# Mutating a minibinder against RuvB

The target is the Holliday junction DNA helicase RuvB from Bacillales.

Target sequence: MTEGLAREALTLLQVDPRGLDTIDQRLLTTIIASFRGGPVGLDTIAASIGEERETIEDMQEPYLLQIGFLQRTPRGRLVTDAAYEHLGLTKSE

Starting binder sequence: MSRKERIRRFFKLGEERVEPALKRMKELGYRGFYRRVVREKAEFESYFEELMEKEELTQKDEVELFAYYRRAFSVVIEYRREVRRAQ

The predicted pose of the binder on its target:
Amino acid sequence: MTEGLAREALTLLQVDPRGLDTIDQRLLTTIIASFRGGPVGLDTIAASIGEERETIEDMQEPYLLQIGFLQRTPRGRLVTDAAYEHLGLTKSE
Amino acid sequence: MSRKERIRRFFKLGEERVEPALKRMKELGYRGFYRRVVREKAEFESYFEELMEKEELTQKDEVELFAYYRRAFSVVIEYRREVRRAQ
């Protein structure tokens, strides 16, 4: 049962209609939860989610920028309204 | 920007990110990783060419193209980790 439940949870995480994987989701939710949606620097994000900056720049960021879930600003990265809507989250006041 | 333009832009960006890694693998003699990336890159390119022949492109087409890119680049990430470990 424990293995079955873990597999179900993993399958649900992998069935994202925009194709977001676990790291994509952690990246967005971490910026939202820990940095109020940004702006936040890429090095800080990388440290927060336990990934290398280079991995995020090459694996996550290009797609997230393209679909408009992430923005670059002079002060760092910002999560967009589209991403909040996709994740079913509300902006904090 | 149209979906077709977004797909072209992403393809170009994906190529630009993979090519430097291929050069490094060749320079450093990592032939196994080199061959794997070449194969995955060919799949990425083939799928992109297929998409450019379609009259209408969907969100699923974008998602699938990204999946091809991610597959190719995951080999690059494995290679980079191997290089670091060997130091």

Every structure and binding verdict here is a prediction from a modeled interface, not a measurement.

## Round 1: Gln59Asp

Binder Gln59, on helix 3, lies against target Arg18 and hydrogen bonds to it. What does a negatively charged aspartate do here?

Result: Predicted binding is about the same, so the starting design remains the baseline. Aspartate still touches target Arg18 but loses the hydrogen bond. Charge attraction may offset its shorter reach.

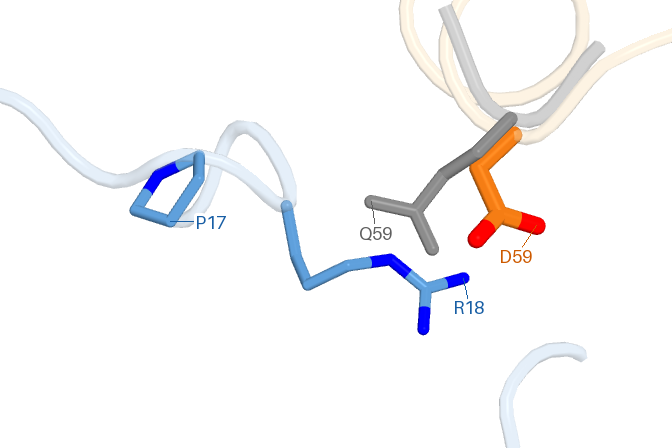
Gln59Asp beside target Pro17 and Arg18, with the old side chain gray, the new one orange and target residues blue. Here and below, any dashes link polar atoms that lie close in one sampled model; the text follows the consensus of the predictions, so the two can differ.

## Round 2: Val63Met

One turn along helix 3, binder Val63 also rests on target Arg18. How does a longer, flexible methionine compare?

Result: The variant is predicted to bind about as well and is not kept. Methionine spreads across target Pro17, Arg18 and Gly19, which suggests that covering more of this loop adds little by itself.

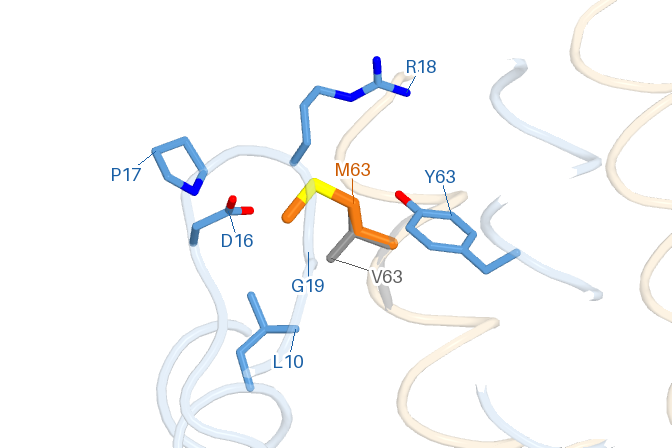
Val63Met near target Pro17, Arg18 and Gly19, with the old binder laid onto the new pose.

## Round 3: Arg17Glu

Binder Arg17, on helix 1, forms a salt bridge with target Asp58, hydrogen bonds to the target's Glu57 backbone and touches its Pro62. It also sits near the positive target Arg72. What follows from reversing its charge?

Result: This design is predicted to bind far worse, and the baseline stands. No reliable bound arrangement emerges. Glutamate probably turns attraction to target Asp58 into repulsion, outweighing any benefit near Arg72.

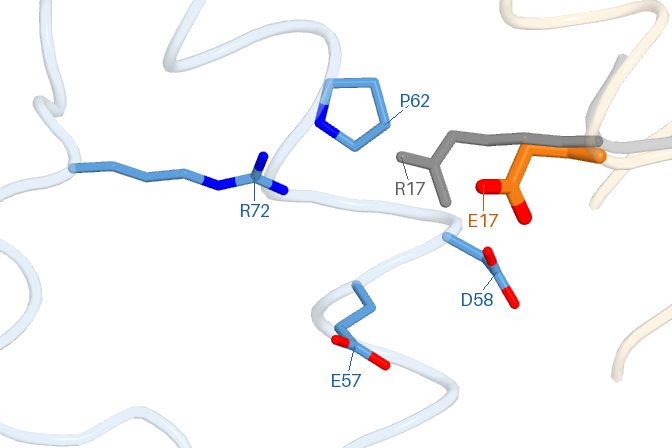
Arg17Glu laid onto the baseline pose, near target Glu57, Asp58, Pro62 and Arg72.

## Round 4: Phe66Trp

Binder Phe66, on helix 3, leans against target Tyr63. How does a larger aromatic side chain fare?

Result: With tryptophan, the design is predicted to bind far worse and is dropped. Its placement on the target is uncertain, so new contacts are unknown. The double ring may be too large for this spot.

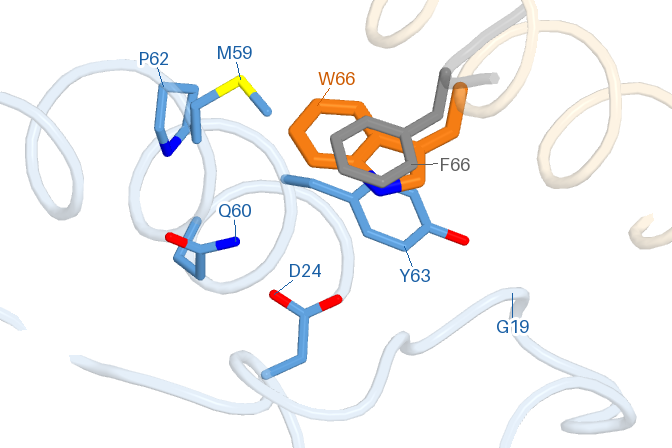
Phe66Trp laid onto the baseline pose, near target Asp24, Met59, Pro62 and Tyr63.

## Round 5: Val63Tyr

Binder Val63 touches only Arg18 on the target. What happens when it becomes a tyrosine?

Result: The variant is predicted to bind worse, so valine stays. The ring meets target Gly19 and Tyr63 instead of Arg18, and distant binder Arg80 stops resting against target Glu54. Unlike the adaptable methionine, a rigid ring may shift how helix 3 sits.

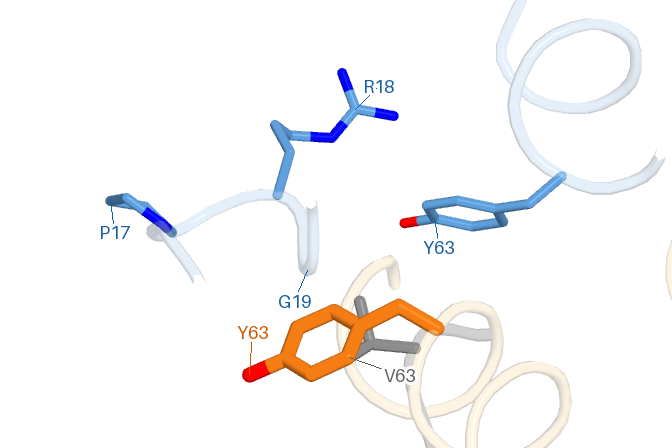
Val63Tyr among target Pro17, Arg18, Gly19 and Tyr63.

## Round 6: Phe73Tyr

Binder Phe73, midway along helix 3, presses against target Asp58 and Met59. What difference does one added hydroxyl make?

Result: A large one: the design is predicted to bind far worse and is set aside. There is no dependable pose to inspect, but the hydroxyl plausibly crowds the target or becomes buried without a suitable partner.

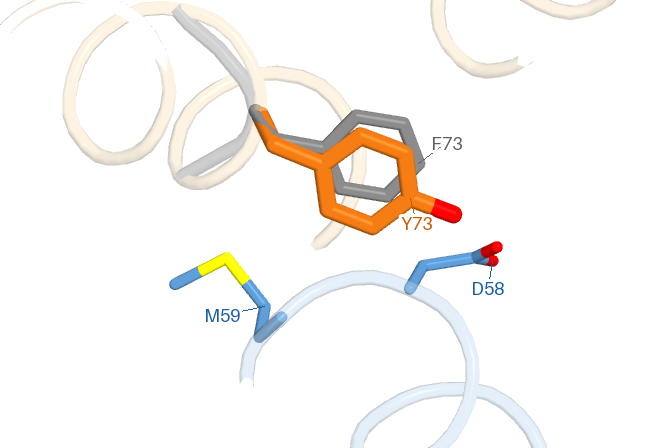
Phe73Tyr laid onto the baseline pose, beside target Asp58 and Met59.

## Round 7: Tyr47Leu

Binder Tyr47 sits on helix 2 and has no consistent contact with the target. What is the effect of a leucine there?

Result: The design is predicted to bind better and becomes the baseline. Leucine makes no lasting target contact either, so the contacts do not explain the gain. One possibility is that it helps the binder's own helices settle together.

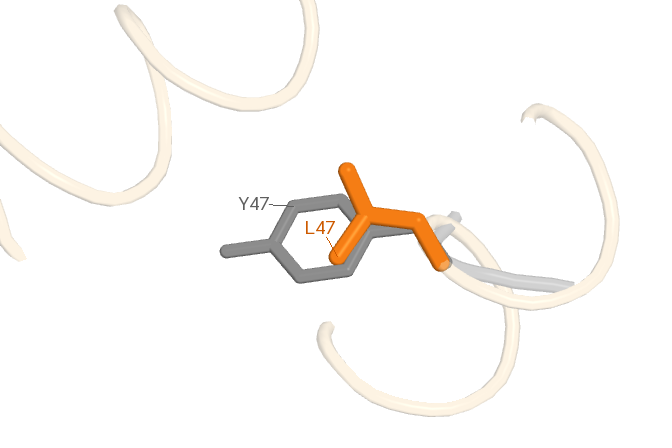
Tyr47Leu, with no target residue close enough to be drawn.

## Round 8: Phe73Met

Binder Phe73 still lies against target Asp58 and Met59. How does exchanging its ring for methionine work out?

Result: Methionine gives a design that is predicted to bind better, and it joins Leu47 in the baseline. It touches the same target residues. A flexible, nonpolar chain probably follows this surface more closely than either phenylalanine or tyrosine can.

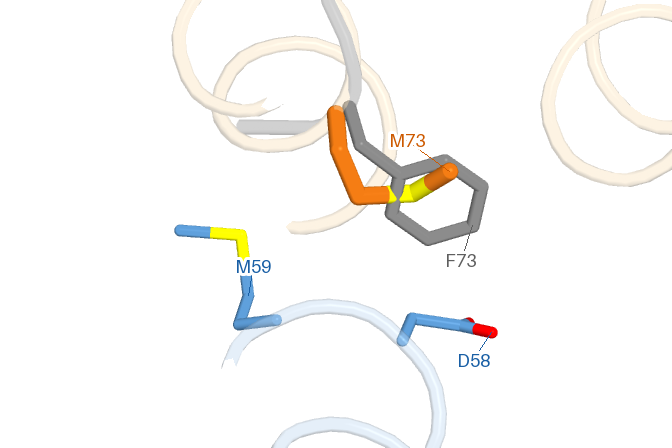
Phe73Met beside target Asp58 and Met59.

## Round 9: Ala67Asn

Binder Ala67, on helix 3, makes no persistent target contact. What does a larger, polar asparagine change?

Result: The variant is predicted to bind far worse, so alanine is retained. Asparagine finds no steady target partner, while binder Glu62 loses a hydrogen bond to target Gln66 and binder Tyr69 loses its packing against target Asp58. Asparagine suits helices less well than alanine and may disturb this stretch.

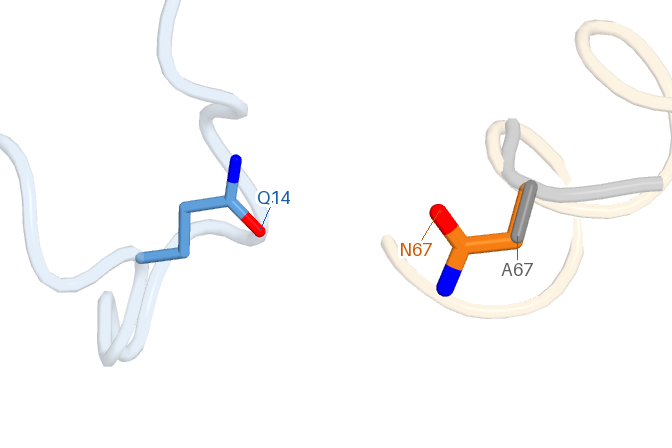
Ala67Asn near target Gln14.

## Round 10: Phe10Gln

On helix 1, binder Phe10 covers target Pro62, Tyr63 and Gln66. How does a polar glutamine compare?

Result: Predicted binding hardly changes, and the baseline holds. Glutamine only grazes target Tyr63 and Gln66. Binder Arg6 loses its backbone hydrogen bond to target Gln66, and binder Arg17 leaves target Pro62 and Arg72. Relief of that arginine repulsion, plus a new contact between binder Phe66 and target Pro62, may balance the losses.

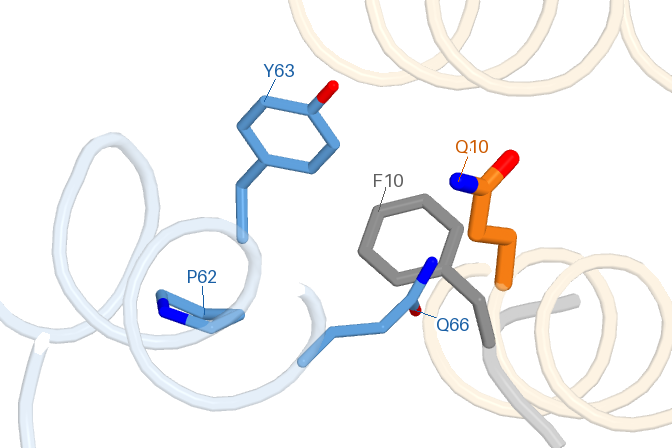
Phe10Gln facing target Pro62, Tyr63 and Gln66.

## Round 11: Glu62Asp

In the baseline, binder Glu62 on helix 3 hydrogen bonds to target Gln66. What comes of shortening it while keeping its charge?

Result: The two designs are predicted to bind similarly, and glutamate stays. Aspartate just brushes target Tyr63 and Gln66, and binder Arg17 loses contact with target Pro62. The hydrogen bond appears dispensable.

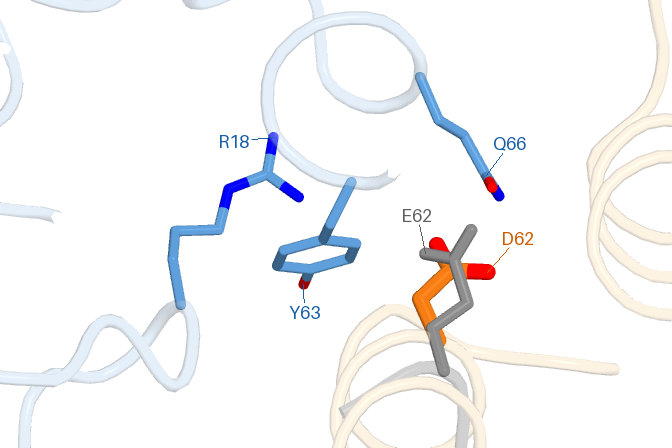
Glu62Asp near target Arg18, Tyr63 and Gln66.

## Round 12: Glu62Trp

Binder Glu62 thus keeps its hydrogen bond to target Gln66. What if tryptophan takes its place?

Result: The design is predicted to bind far worse and is discarded. It cannot be placed on the target with confidence. Since aspartate gives up the hydrogen bond at little cost, bulk or loss of negative charge is the likelier cause.

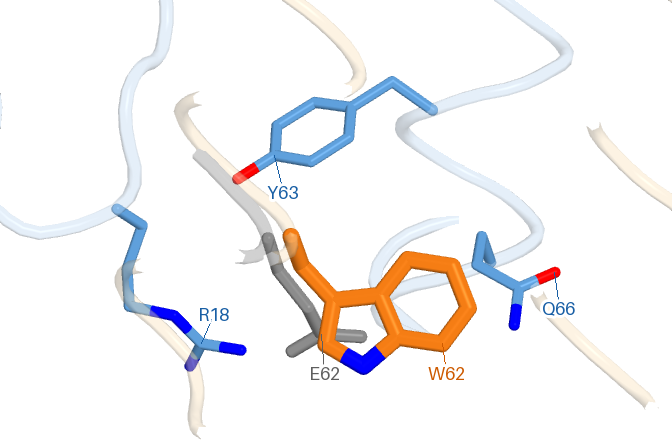
Glu62Trp near target Arg18, Tyr63 and Gln66.

## Round 13: Phe66Asn

Binder Phe66 sets its ring against target Tyr63. How does a small, polar asparagine fare?

Result: This variant is predicted to bind better, and Asn66 enters the baseline. It keeps the contact with target Tyr63, although binder Tyr69 loses its packing against target Asp58. Taken with the tryptophan outcome, this suggests that the site, near the charged target Asp24, prefers less bulk and more polarity.

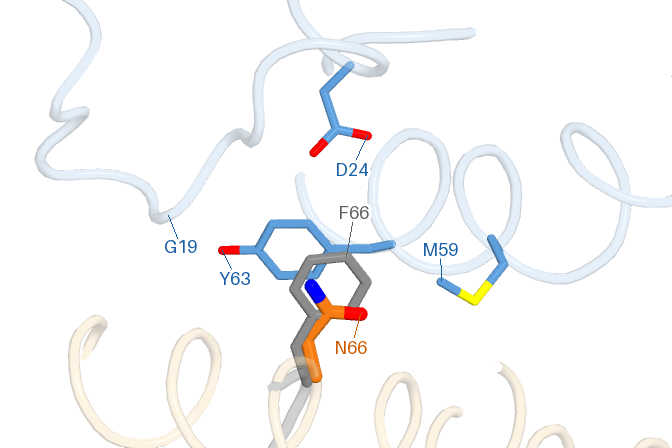
Phe66Asn among target Gly19, Asp24, Met59 and Tyr63.

## Round 14: Arg84Lys

Near the end of helix 3, binder Arg84 forms salt bridges with target Glu52 and Glu54. What happens with lysine, also positive?

Result: Predicted binding is essentially unchanged, so arginine remains. Lysine makes only faint contact with those glutamates, and binder Arg81 loses its salt bridge to target Glu52. These pairs may count for little at the interface's edge, where water competes for them.

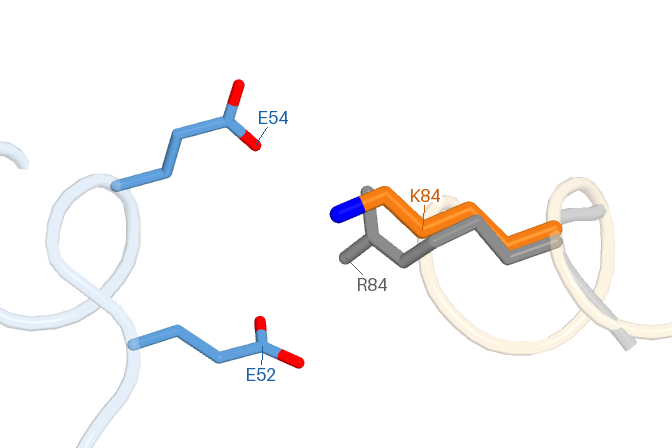
Arg84Lys beside target Glu52 and Glu54.

## Round 15: Arg17Lys

Binder Arg17 pairs with target Asp58 and hydrogen bonds to the target's Glu57 backbone, close to target Arg72. How does lysine compare here?

Result: It is predicted to bind about equally well, leaving the baseline in place. Lysine lacks the backbone hydrogen bond but keeps the salt bridge and lies along target Asp58 and Pro62. Given the glutamate outcome, positive charge seems to be what matters.

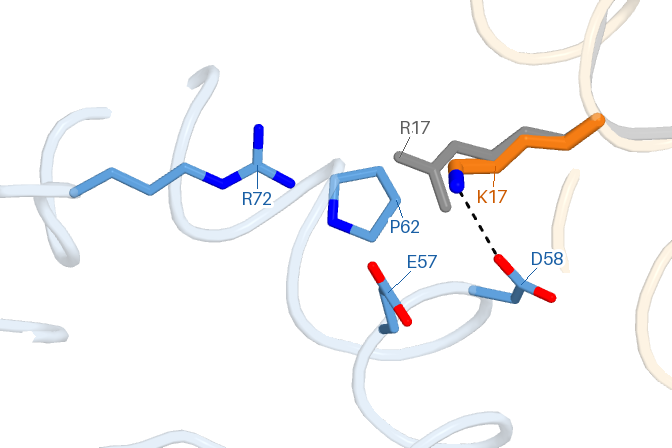
Arg17Lys near target Glu57, Asp58, Pro62 and Arg72.

## Round 16: Phe10Ser

Binder Phe10 still spans target Pro62, Tyr63 and Gln66. What does a much smaller serine do?

Result: With serine, the design is predicted to bind worse, and phenylalanine is kept. Serine touches and hydrogen bonds to target Gln66, but neither it nor binder Leu13 reaches target Pro62. Gains elsewhere, including a hydrogen bond from binder Gln59 to the target's Pro17 backbone, apparently do not compensate. Glutamine is tolerated on an earlier baseline, so size may matter more than aromatic character.

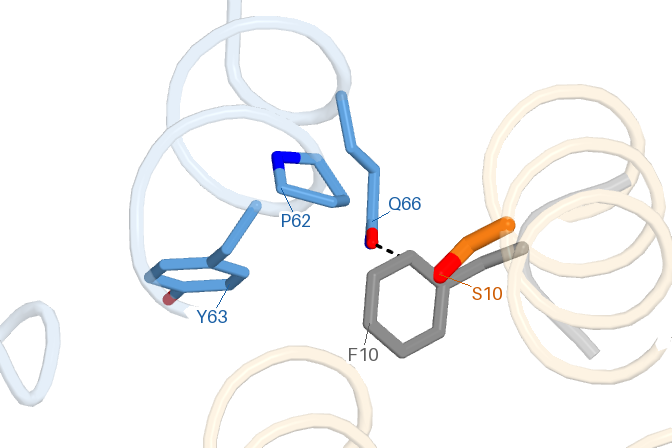
Phe10Ser facing target Pro62, Tyr63 and Gln66.

## What this target wants

The best design carries Tyr47Leu + Phe66Asn + Phe73Met and is predicted to bind far better than the start.

Final binder sequence: MSRKERIRRFFKLGEERVEPALKRMKELGYRGFYRRVVREKAEFESLFEELMEKEELTQKDEVELNAYYRRAMSVVIEYRREVRRAQ

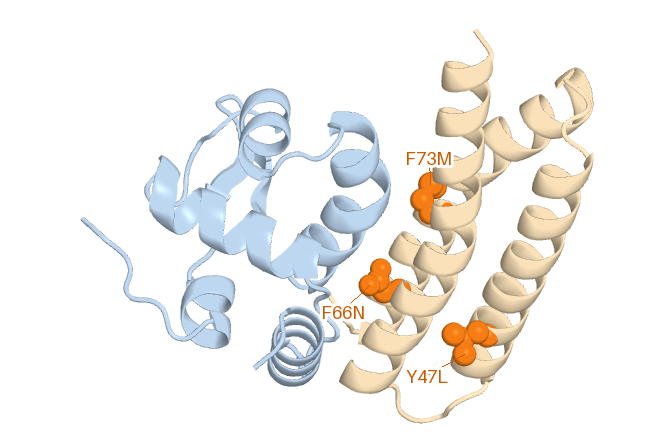
The final complex, with the target pale blue, the binder pale orange and the side chains of Tyr47Leu + Phe66Asn + Phe73Met as orange spheres.

The predictions favor positive side chains facing the target's acidic surface. Binder position 17 takes arginine or lysine opposite target Asp58. Binder Arg70 pairs with target Asp21 and Asp24, and binder Arg80 with target Asp58, though neither is tested by mutation. The salt bridges of binder Arg81 and Arg84 seem less important.

Among these charges, the favored binder has a flexible, nonpolar methionine at 73 against target Met59 and a compact asparagine at 66 against target Tyr63. On the binder, position 10 prefers something larger than serine, 63 accepts valine or methionine, and 62 accepts either acid. Outside direct contact, leucine is preferred at 47 and alanine at 67.

The predictions argue against a negative charge at binder position 17, asparagine at 67 and, most consistently, bigger aromatic side chains along helix 3: tryptophan at 62 or 66, and tyrosine at 63 or 73.